# A Two-Helix Binder on a Thioredoxin-like Protein: Worked Steps

The target is a thioredoxin-like protein from Tenacibaculum. Such proteins typically carry a CXXC motif, here C50 to C53.

Target sequence: MKLITTLFISLFLITQVQAQDSAEVIMNKAMQKAQKEKKNILLKYGASWCTWCKKMDQKIKSTTCKSLFEKNYVIVNLTVFEPSRNKHLENSGASELLEKQNGTTAGLPFWVILDNKGKVLEDCFNSSNQNLGCPKAPSEIQQFIDKIKRTSKLSQKELDMITAEFKRRH

The site poses a mixed chemical problem. Target residues W49, W52 and F81 offer broad aromatic surface. Around them lie charged side chains (K55, K136, E140, R169) and loops, such as T104 to L108 and N131 to C134, whose exposed backbone can hydrogen-bond. A binder has to serve all three at once.

The starting binder is a minibinder that lays two helices across this site. Helix 1 runs along the loops and helix 2 faces the lysines and R169.

Starting binder: QQELRDQLRYLFRQFQRQAQRFYRNYREYQARARRNGRRNRRQREEDEEDLEEMLEDMQQLLAFLLRMMRMLQQ

Computed backbone of the complex, before any changes:
């Protein structure tokens, strides 16, 4: 009786404190997977209210692009800047990691490409320190594709497929 | 509440960044239209659709921001 009651209380407490994994746990798992699979990491920060974050996720997960990104990157999404009613969506530590990457005031989506040890290889800032975000305009897409080319083994044909998908309206 | 005010500040900055992005992209599309001349009507229509999409997203963000501002007043 006491053991069964203790198990129910523990299960109830777990469901009452349903929080996302911390950024630290997620990033450690991502680095281990990236090392095992010899891939870089594509880290993206978003929020439930961020329309362009959702569009970028949809483009990356599209039929055209999903295998292209997944073959070359371990993809990580971290949630930041949620209002109080959605605070449970945030990953603890994500805002601090974003700050270390100079992303606190840069806007969403914010993304970085890391090696498998967590070193920043590329980020979403253009040469004028403006956030590319989810690229759409030709110059935005070109700078994004250049960064993808430098950090992946994608062929030019595959890069052109990604270009076409990011030009598409959703 | 301080958390709500911080969120409003961030959303307002996000709206400002999207407006600045819209203006930059508008200029880029206008420059493309000048280079291509009158011959490429289809490309101009696609560029206008892209600008419309950016405006629609800005409108959605503004609506969310206004809703949160009303919550602060209650």
């Amino acid at each position: 009786m006491k053991l069964i009651t203790t198990l129910f209380i523990s299960l109830f407490l777990i469901t009452q404190v349903q929080a996302q994994d911390s950024a630290e746990v997620i990033m450690n798992k991502a680095m281990q997977k990236a090392q095992k699979e010899k891939k870089n990491i594509l880290l993206k920060y978003g929020a439930s209210w961020c329309t362009w974050c959702k569009k970028m996720d949809q483009k990356i997960k599209s039929t055209t692009c999903k295998s292209l990104f997944e073959k070359n990157y371990v993809i990580v999404n971290l949630t930041v800047f949620e209002p109080s009613r959605n605070k449970h969506l945030e990953n603890s530590g994500a805002s601090e990691l974003l700050e270390k990457q100079n992303g606190t005031t840069a806007g969403l989506p914010f993304w970085v490409i890391l090696d498998n040890k967590g070193k920043v290889l590329e980020d979403c800032f253009n040469s004028s320190n403006q956030n590319l975000g989810c690229p759409k305009a030709p110059s935005e897409i070109q700078q994004f594709i250049d960064k993808i080319k430098r950090t992946s083994k994608l062929s030019q044909k595959e890069l052109d497929m990604i270009t076409a998908e990011f030009k598409r309206r959703h | 509440q301080q958390e709500l005010r911080d969120q409003l500040r961030y959303l307002f900055r996000q709206f400002q960044r999207q407006a600045q992005r819209f203006y930059r992209n508008y200029r880029e599309y206008q420059a493309r239209a000048r280079r291509n001349g009158r011959r490429n009507r289809r490309q101009r229509e696609e560029d206008e659709e892209d600008l419309e999409e950016m405006l629609e997203d800005m409108q959605q963000l503004l609506a969310f921001l206004l809703r949160m501002m009303r919550m602060l007043q209650q």

Structures and outcomes alike are computed: a model scores predicted interfaces, and nothing here is measured. Each step changes the parent sequence, meaning the best design so far, and asks how the variant compares.

## Step 1: Q14M

Q: Binder Q14, on helix 1, packs against target W49 and L108, and its side chain hydrogen-bonds to the backbone of L108. What happens with Q14M?

A: The variant is far inferior by the score, so the parent sequence stays. The binder shifts, and M14 now packs on F81, T105 and G107, while Q7 loses P83 and L11 loses W49. A likely reason is that methionine's nonpolar side chain cannot replace glutamine's hydrogen bond.

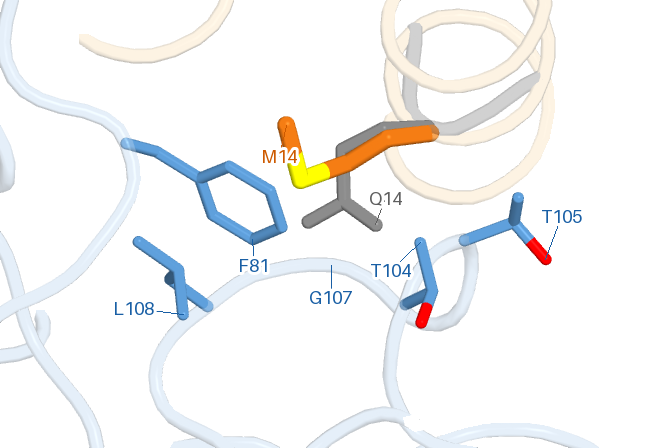
Close-up of Q14M, with the old side chain gray, the new one orange, and target residues F81, T104, T105, G107 and L108 blue. Here and below, any dashes link polar atoms that lie close in one sampled model; some don't hold up in repeat predictions, and the text doesn't count them.

## Step 2: R32W

Q: Binder R32 sits near the end of helix 1, with only slight contact to target P138. How does R32W fare?

A: By the score, R32W is far inferior, and the parent sequence is kept. W32 finds no lasting contact, and the binder shifts. At the other end of helix 1, Q7 loses P83, Y10 loses F81 and L11 loses W49. The contacts do not explain why a change at such a lightly used position has so large an effect.

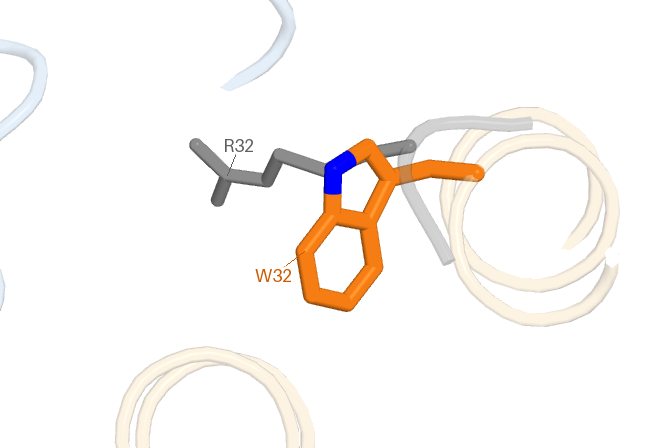
Close-up of R32W, the old binder laid onto the new pose, with no target residue close enough to be drawn.

## Step 3: M54W

Q: On helix 2, binder M54 packs against target K136. Does the larger aromatic of M54W suit the same place?

A: The parent sequence remains, because M54W is far inferior by the score. The model cannot place the variant with confidence, so there are no new contacts to read. Tryptophan's bulk may be too much beside K136, though that is only an inference.

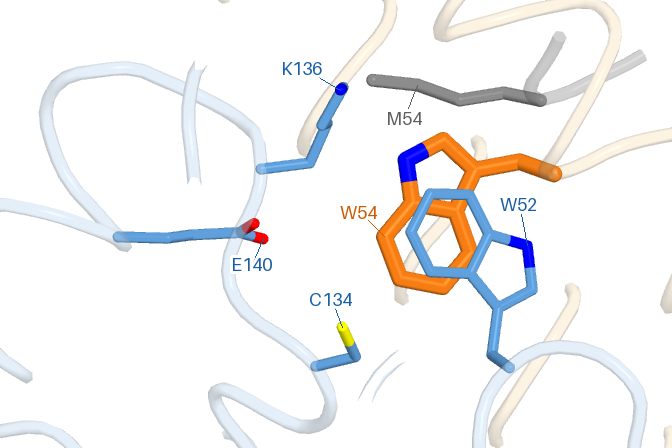
Close-up of M54W, with target residues W52, C134, K136 and E140.

## Step 4: E3L + Q14N + E52S

Q: Binder E3 packs on target S84, and E52 has a marginal contact with R169. Q14 holds W49 and L108, as in step 1. What do the three mutations do together?

A: Together they are far inferior by the score; the parent sequence is unchanged. L3 and S52 make no steady contact. N14 keeps W49 and the hydrogen bond to the L108 backbone, but no longer packs on L108. Two acidic residues are also gone from a binder facing several basic ones, which may matter, but the loss cannot be assigned to any one mutation.

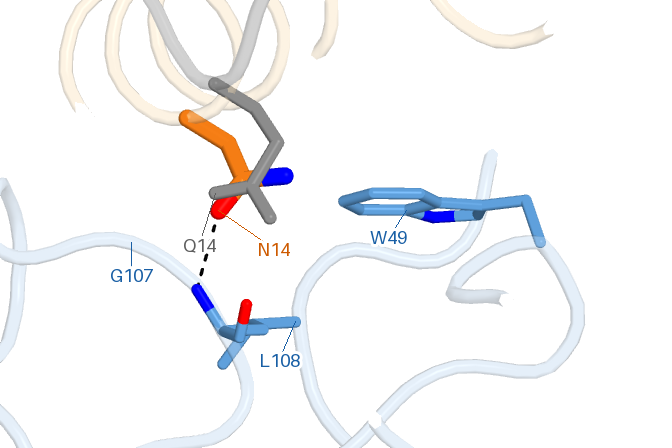
Close-up of Q14N, with target residues W49, G107 and L108.

## Step 5: E28Q + Y29Q + E56D

Q: Binder E28 hydrogen-bonds to target S139 through both its side chain and its backbone. Y29 packs on A137 and P138, and E56 forms a salt bridge with R169. What follows from changing all three?

A: Far inferior by the score, this variant leaves the parent sequence in place. Q28 keeps only the bond to the S139 side chain, while Q29 and D56 hold nothing steadily. The loss of an aromatic surface at 29 and a shorter acid at 56 are both plausible causes, and the step does not separate them.

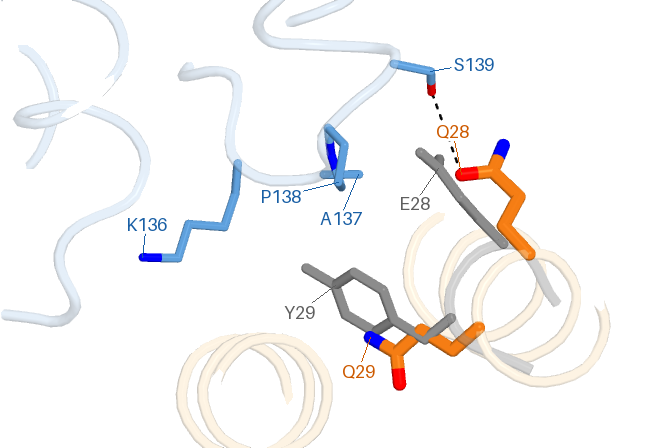
Close-up of E28Q and Y29Q, with target residues K136, A137, P138 and S139.

## Step 6: N25S + E28S

Q: Binder N25 packs on target A137 and hydrogen-bonds to E140, one turn before E28 and its S139 contacts. Can two small serines stand in?

A: They give a far inferior variant by the score, and the parent sequence carries on. No pose is predicted with confidence, so the new contacts are unknown. Serine is shorter than either residue it replaces and probably reaches less of the target, but the two mutations share the result.

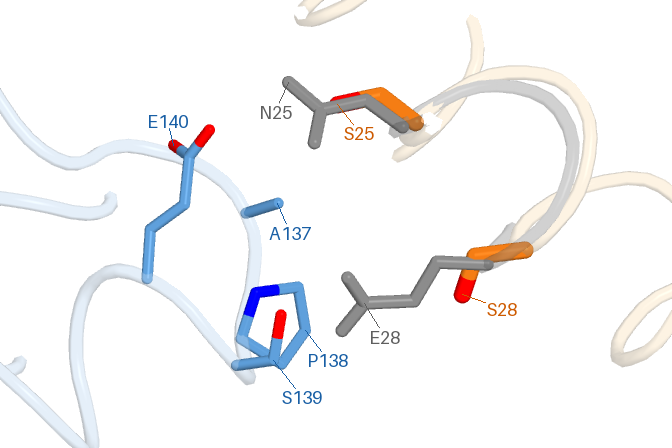
Close-up of E28S and N25S, laid onto the earlier design's pose, with target residues A137, P138, S139 and E140.

## Step 7: N25K + M71W

Q: N25 is changed again, this time to lysine, whose charge is opposite to that of target E140. M71, near the end of helix 2, only grazes R85. What does the pair do?

A: The pair is far inferior by the score, and the parent sequence stands. Once more the placement is uncertain. Opposite charge at 25 does not rescue the variant, and without a reliable pose the contacts cannot say which mutation is responsible.

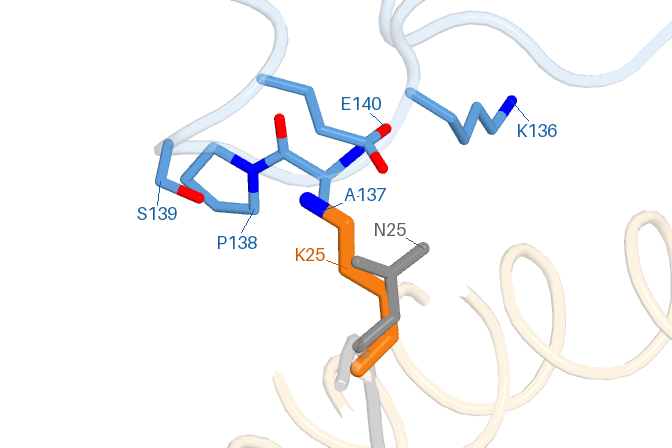
Close-up of N25K, laid onto the earlier design's pose, with target residues K136, A137, P138, S139 and E140.

## Step 8: R32N + M54T + M71G

Q: Three residues seen before change together: R32 beside target P138, M54 on K136, and M71 near R85. How do smaller side chains perform?

A: This combination, too, is far inferior by the score, so the parent sequence does not change. The model gives no dependable pose. Threonine offers less surface than methionine for covering K136, which may contribute, but the three effects are not separated.

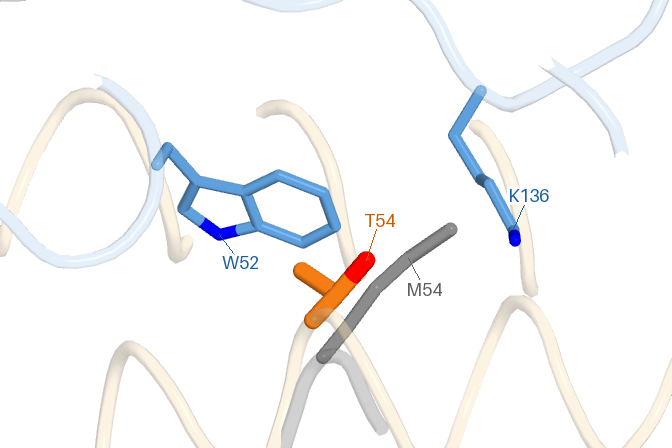
Close-up of M54T, laid onto the earlier design's pose, with target residues W52 and K136.

## Step 9: Y10R + R21K

Q: Binder Y10 packs on target W49 and F81. R21 packs on W52, hydrogen-bonds to the backbone of C134 and forms a salt bridge with E140. What do Y10R and R21K change?

A: The double variant is superior by the score and becomes the parent sequence. R10 keeps F81 but loses W49, and lies near the like-charged K87. K21 keeps its hydrogen bond and salt bridge but not W52, as expected of a residue that is still positive. R24 gains a bond to the N131 backbone, and N25 loses its bond to E140. These contacts do not clearly explain the gain.

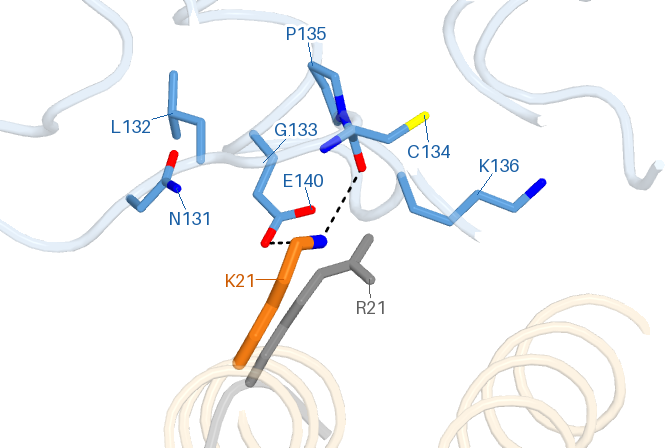
Close-up of R21K, with target residues N131, L132, G133, C134, P135, K136 and E140.

## Step 10: R17Y

Q: Binder R17 hydrogen-bonds to the backbone of target T105 and packs on A106 and G107. Would tyrosine do better or worse here?

A: R17Y is superior by the score and is carried forward as the parent sequence. Y17 packs on G107 and N131 and hydrogen-bonds to the backbone of N131 and G133. Tyrosine combines an aromatic ring with a polar hydroxyl, which probably suits a loop surface like this. The gain comes despite the loss of R24's bond to N131.

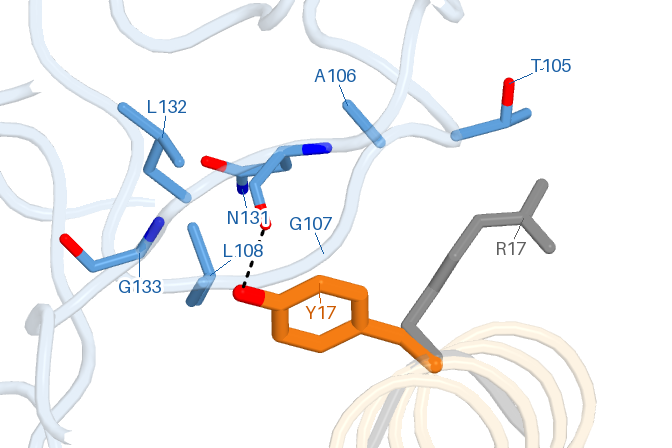
Close-up of R17Y, with target residues T105, A106, G107, L108, N131, L132 and G133.

## Step 11: Q7M + R13N + M71K

Q: Binder Q7 packs on target P83 and hydrogen-bonds to the backbone of F81. R13 packs on T105, and M71 touches nothing steadily. What do the three mutations bring?

A: A superior variant by the score, and a new parent sequence. M7 packs on W49, F81 and P83, and N13 adds a hydrogen bond to the T105 backbone. K71 ends up near R85, a like charge. Nonpolar methionine plausibly suits the aromatic patch, though the credit is shared.

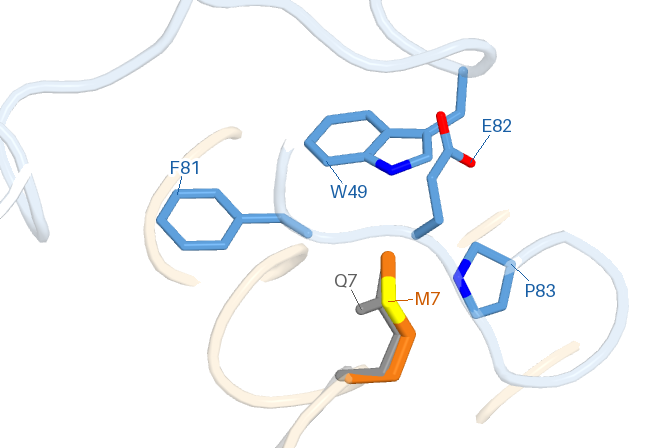
Close-up of Q7M, with target residues W49, F81, E82 and P83.

## Step 12: L11F + D57N

Q: Binder L11 packs on target W49. On helix 2, D57 packs on T51 and W52, hydrogen-bonds to W52 and forms a salt bridge with K55. How does the pair fare?

A: Far inferior by the score; the parent sequence holds. The binder takes a different pose, in which F11 has no steady contact and N57 only skims L108. Asparagine carries no charge to pair with K55, a likely factor, but L11F is changed as well.

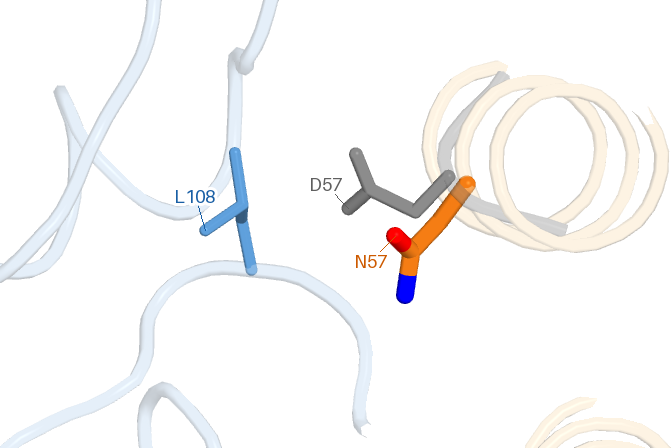
Close-up of D57N, the old binder laid onto the new pose, with target residue L108.

## Step 13: D57N

Q: Now D57N is made alone, with the same T51, W52 and K55 contacts at stake. How much of the previous result does it reproduce?

A: On its own, D57N is far inferior by the score, and the parent sequence is retained. N57 has only faint contact with G107 and L108, and Y29 loses A137 and P138. The lost negative charge is the likely reason, and this mutation alone is enough for a large drop.

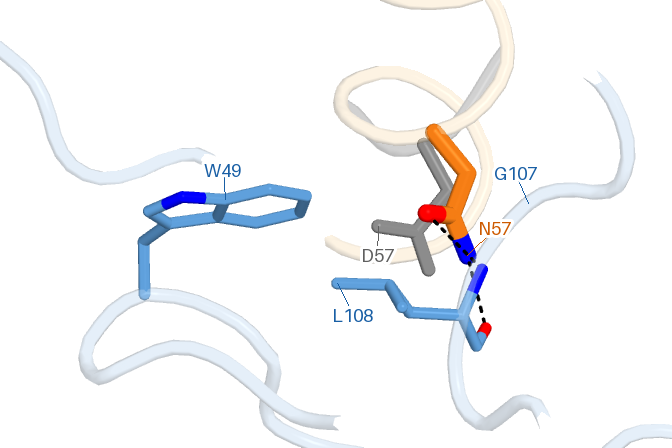
Close-up of D57N, the old binder laid onto the new pose, with target residues W49, G107 and L108.

## Step 14: F64L

Q: Binder F64, on helix 2, packs on target W49. Does leucine serve as well?

A: F64L is level with the parent sequence by the score, so it is not adopted. L64 only grazes W49, and E49 loses its salt bridge with R169. Other residues still cover W49, which may be why the change costs so little.

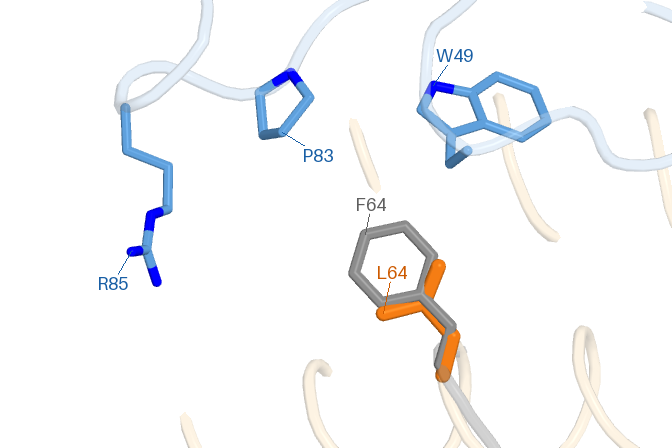
Close-up of F64L, with target residues W49, P83 and R85.

## Step 15: L11F + E46Y + Q60I

Q: L11 again packs on target W49. E46 packs on R169 and hydrogen-bonds to it through its backbone, and Q60 lightly touches T51. What do these three mutations do?

A: The variant is inferior by the score, and the parent sequence stays. F11 keeps W49, but M7 and F64 lose it. Y46 has only a weak contact with R169, and I60 has none that lasts. Tyrosine lacks the negative charge that suits R169, a possible cause among three mutations.

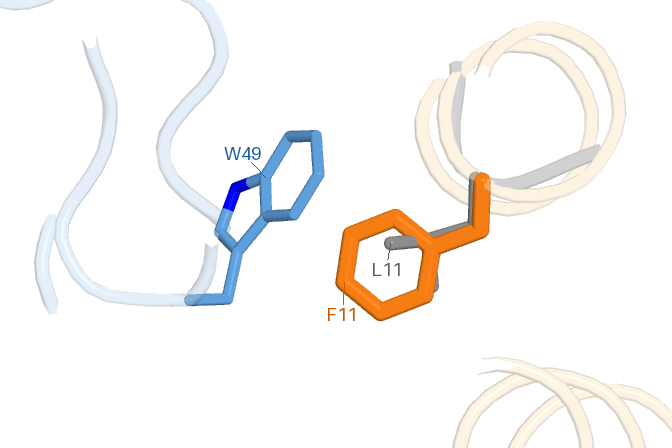
Close-up of L11F, with target residue W49.

## Step 16: N13D + R67E + K71E

Q: Binder N13 packs on target T105 and hydrogen-bonds to its backbone. R67 touches nothing, and K71 lies near like-charged R85. What happens when all three become acidic?

A: No real difference appears by the score, and the parent sequence remains. D13 keeps its packing but loses the hydrogen bond; E67 and E71 make no steady contact. Small effects may cancel, or these positions may simply matter little.

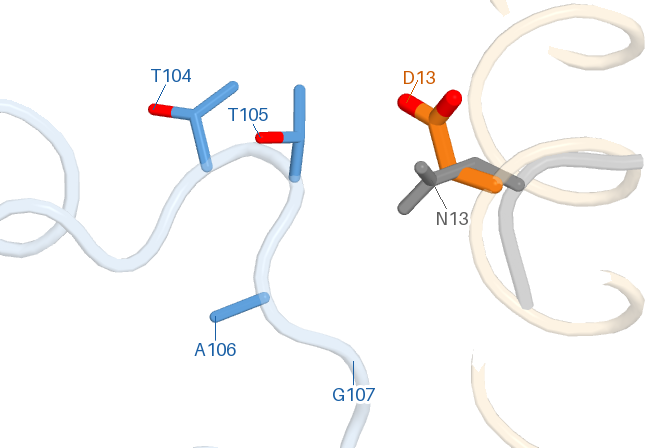
Close-up of N13D, with target residues T104, T105, A106 and G107.

## Step 17: Q60I

Q: Q60I is now tested alone, with Q60 only lightly touching target T51. Does it matter?

A: It scores on a par with the parent sequence, which is kept. I60 touches T51 just as lightly, so a near-neutral result fits. The drop in step 15 therefore probably involves L11F, E46Y or their combination.

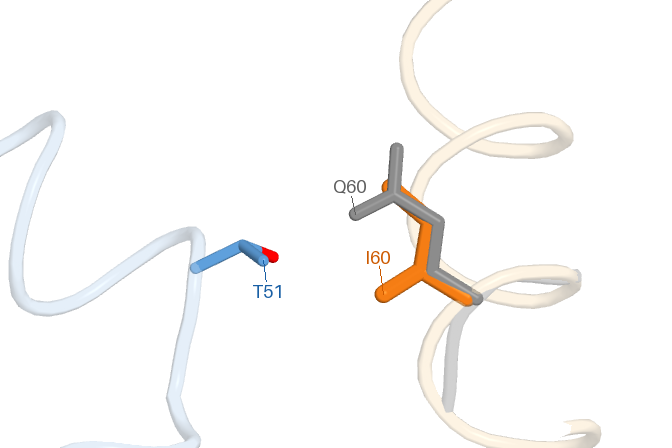
Close-up of Q60I, with target residue T51.

## The resulting design

The best design is the parent sequence set in step 11. It carries Q7M, Y10R, R13N, R17Y, R21K and M71K, and is far superior to the starting binder by the score.

Final binder: QQELRDMLRRLFNQFQYQAQKFYRNYREYQARARRNGRRNRRQREEDEEDLEEMLEDMQQLLAFLLRMMRKLQQ

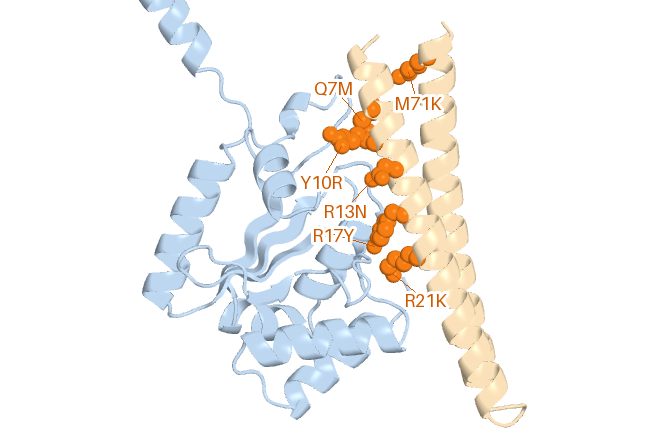
The whole final complex, with the target pale blue, the binder pale orange, and the side chains that differ from the start as orange spheres.

## What this target wants from a binder

The predictions most clearly favor an acid at binder position 57, facing target K55 and W52, since removing its charge alone brings a large drop. They also favor tyrosine at 17, where a ring with a polar group meets the loops around G107 and N131. Glutamine at 14 is preferred over methionine, and asparagine fared badly there too, though in company.

Other lessons are less certain. Methionine at 7 suits the patch of W49, F81 and P83, and lysine at 21 can serve C134 and E140, but each arrived with other mutations. Keeping N25, E28 and Y29 near A137 to S139, and acids near R169, is prudent, although no step isolates them. Methionine at 54 is worth keeping over K136, because tryptophan alone fails there.

Positions 60 and 64 tolerate change. What the predictions advise against is neutralizing D57, or placing tryptophan at 32 or 54.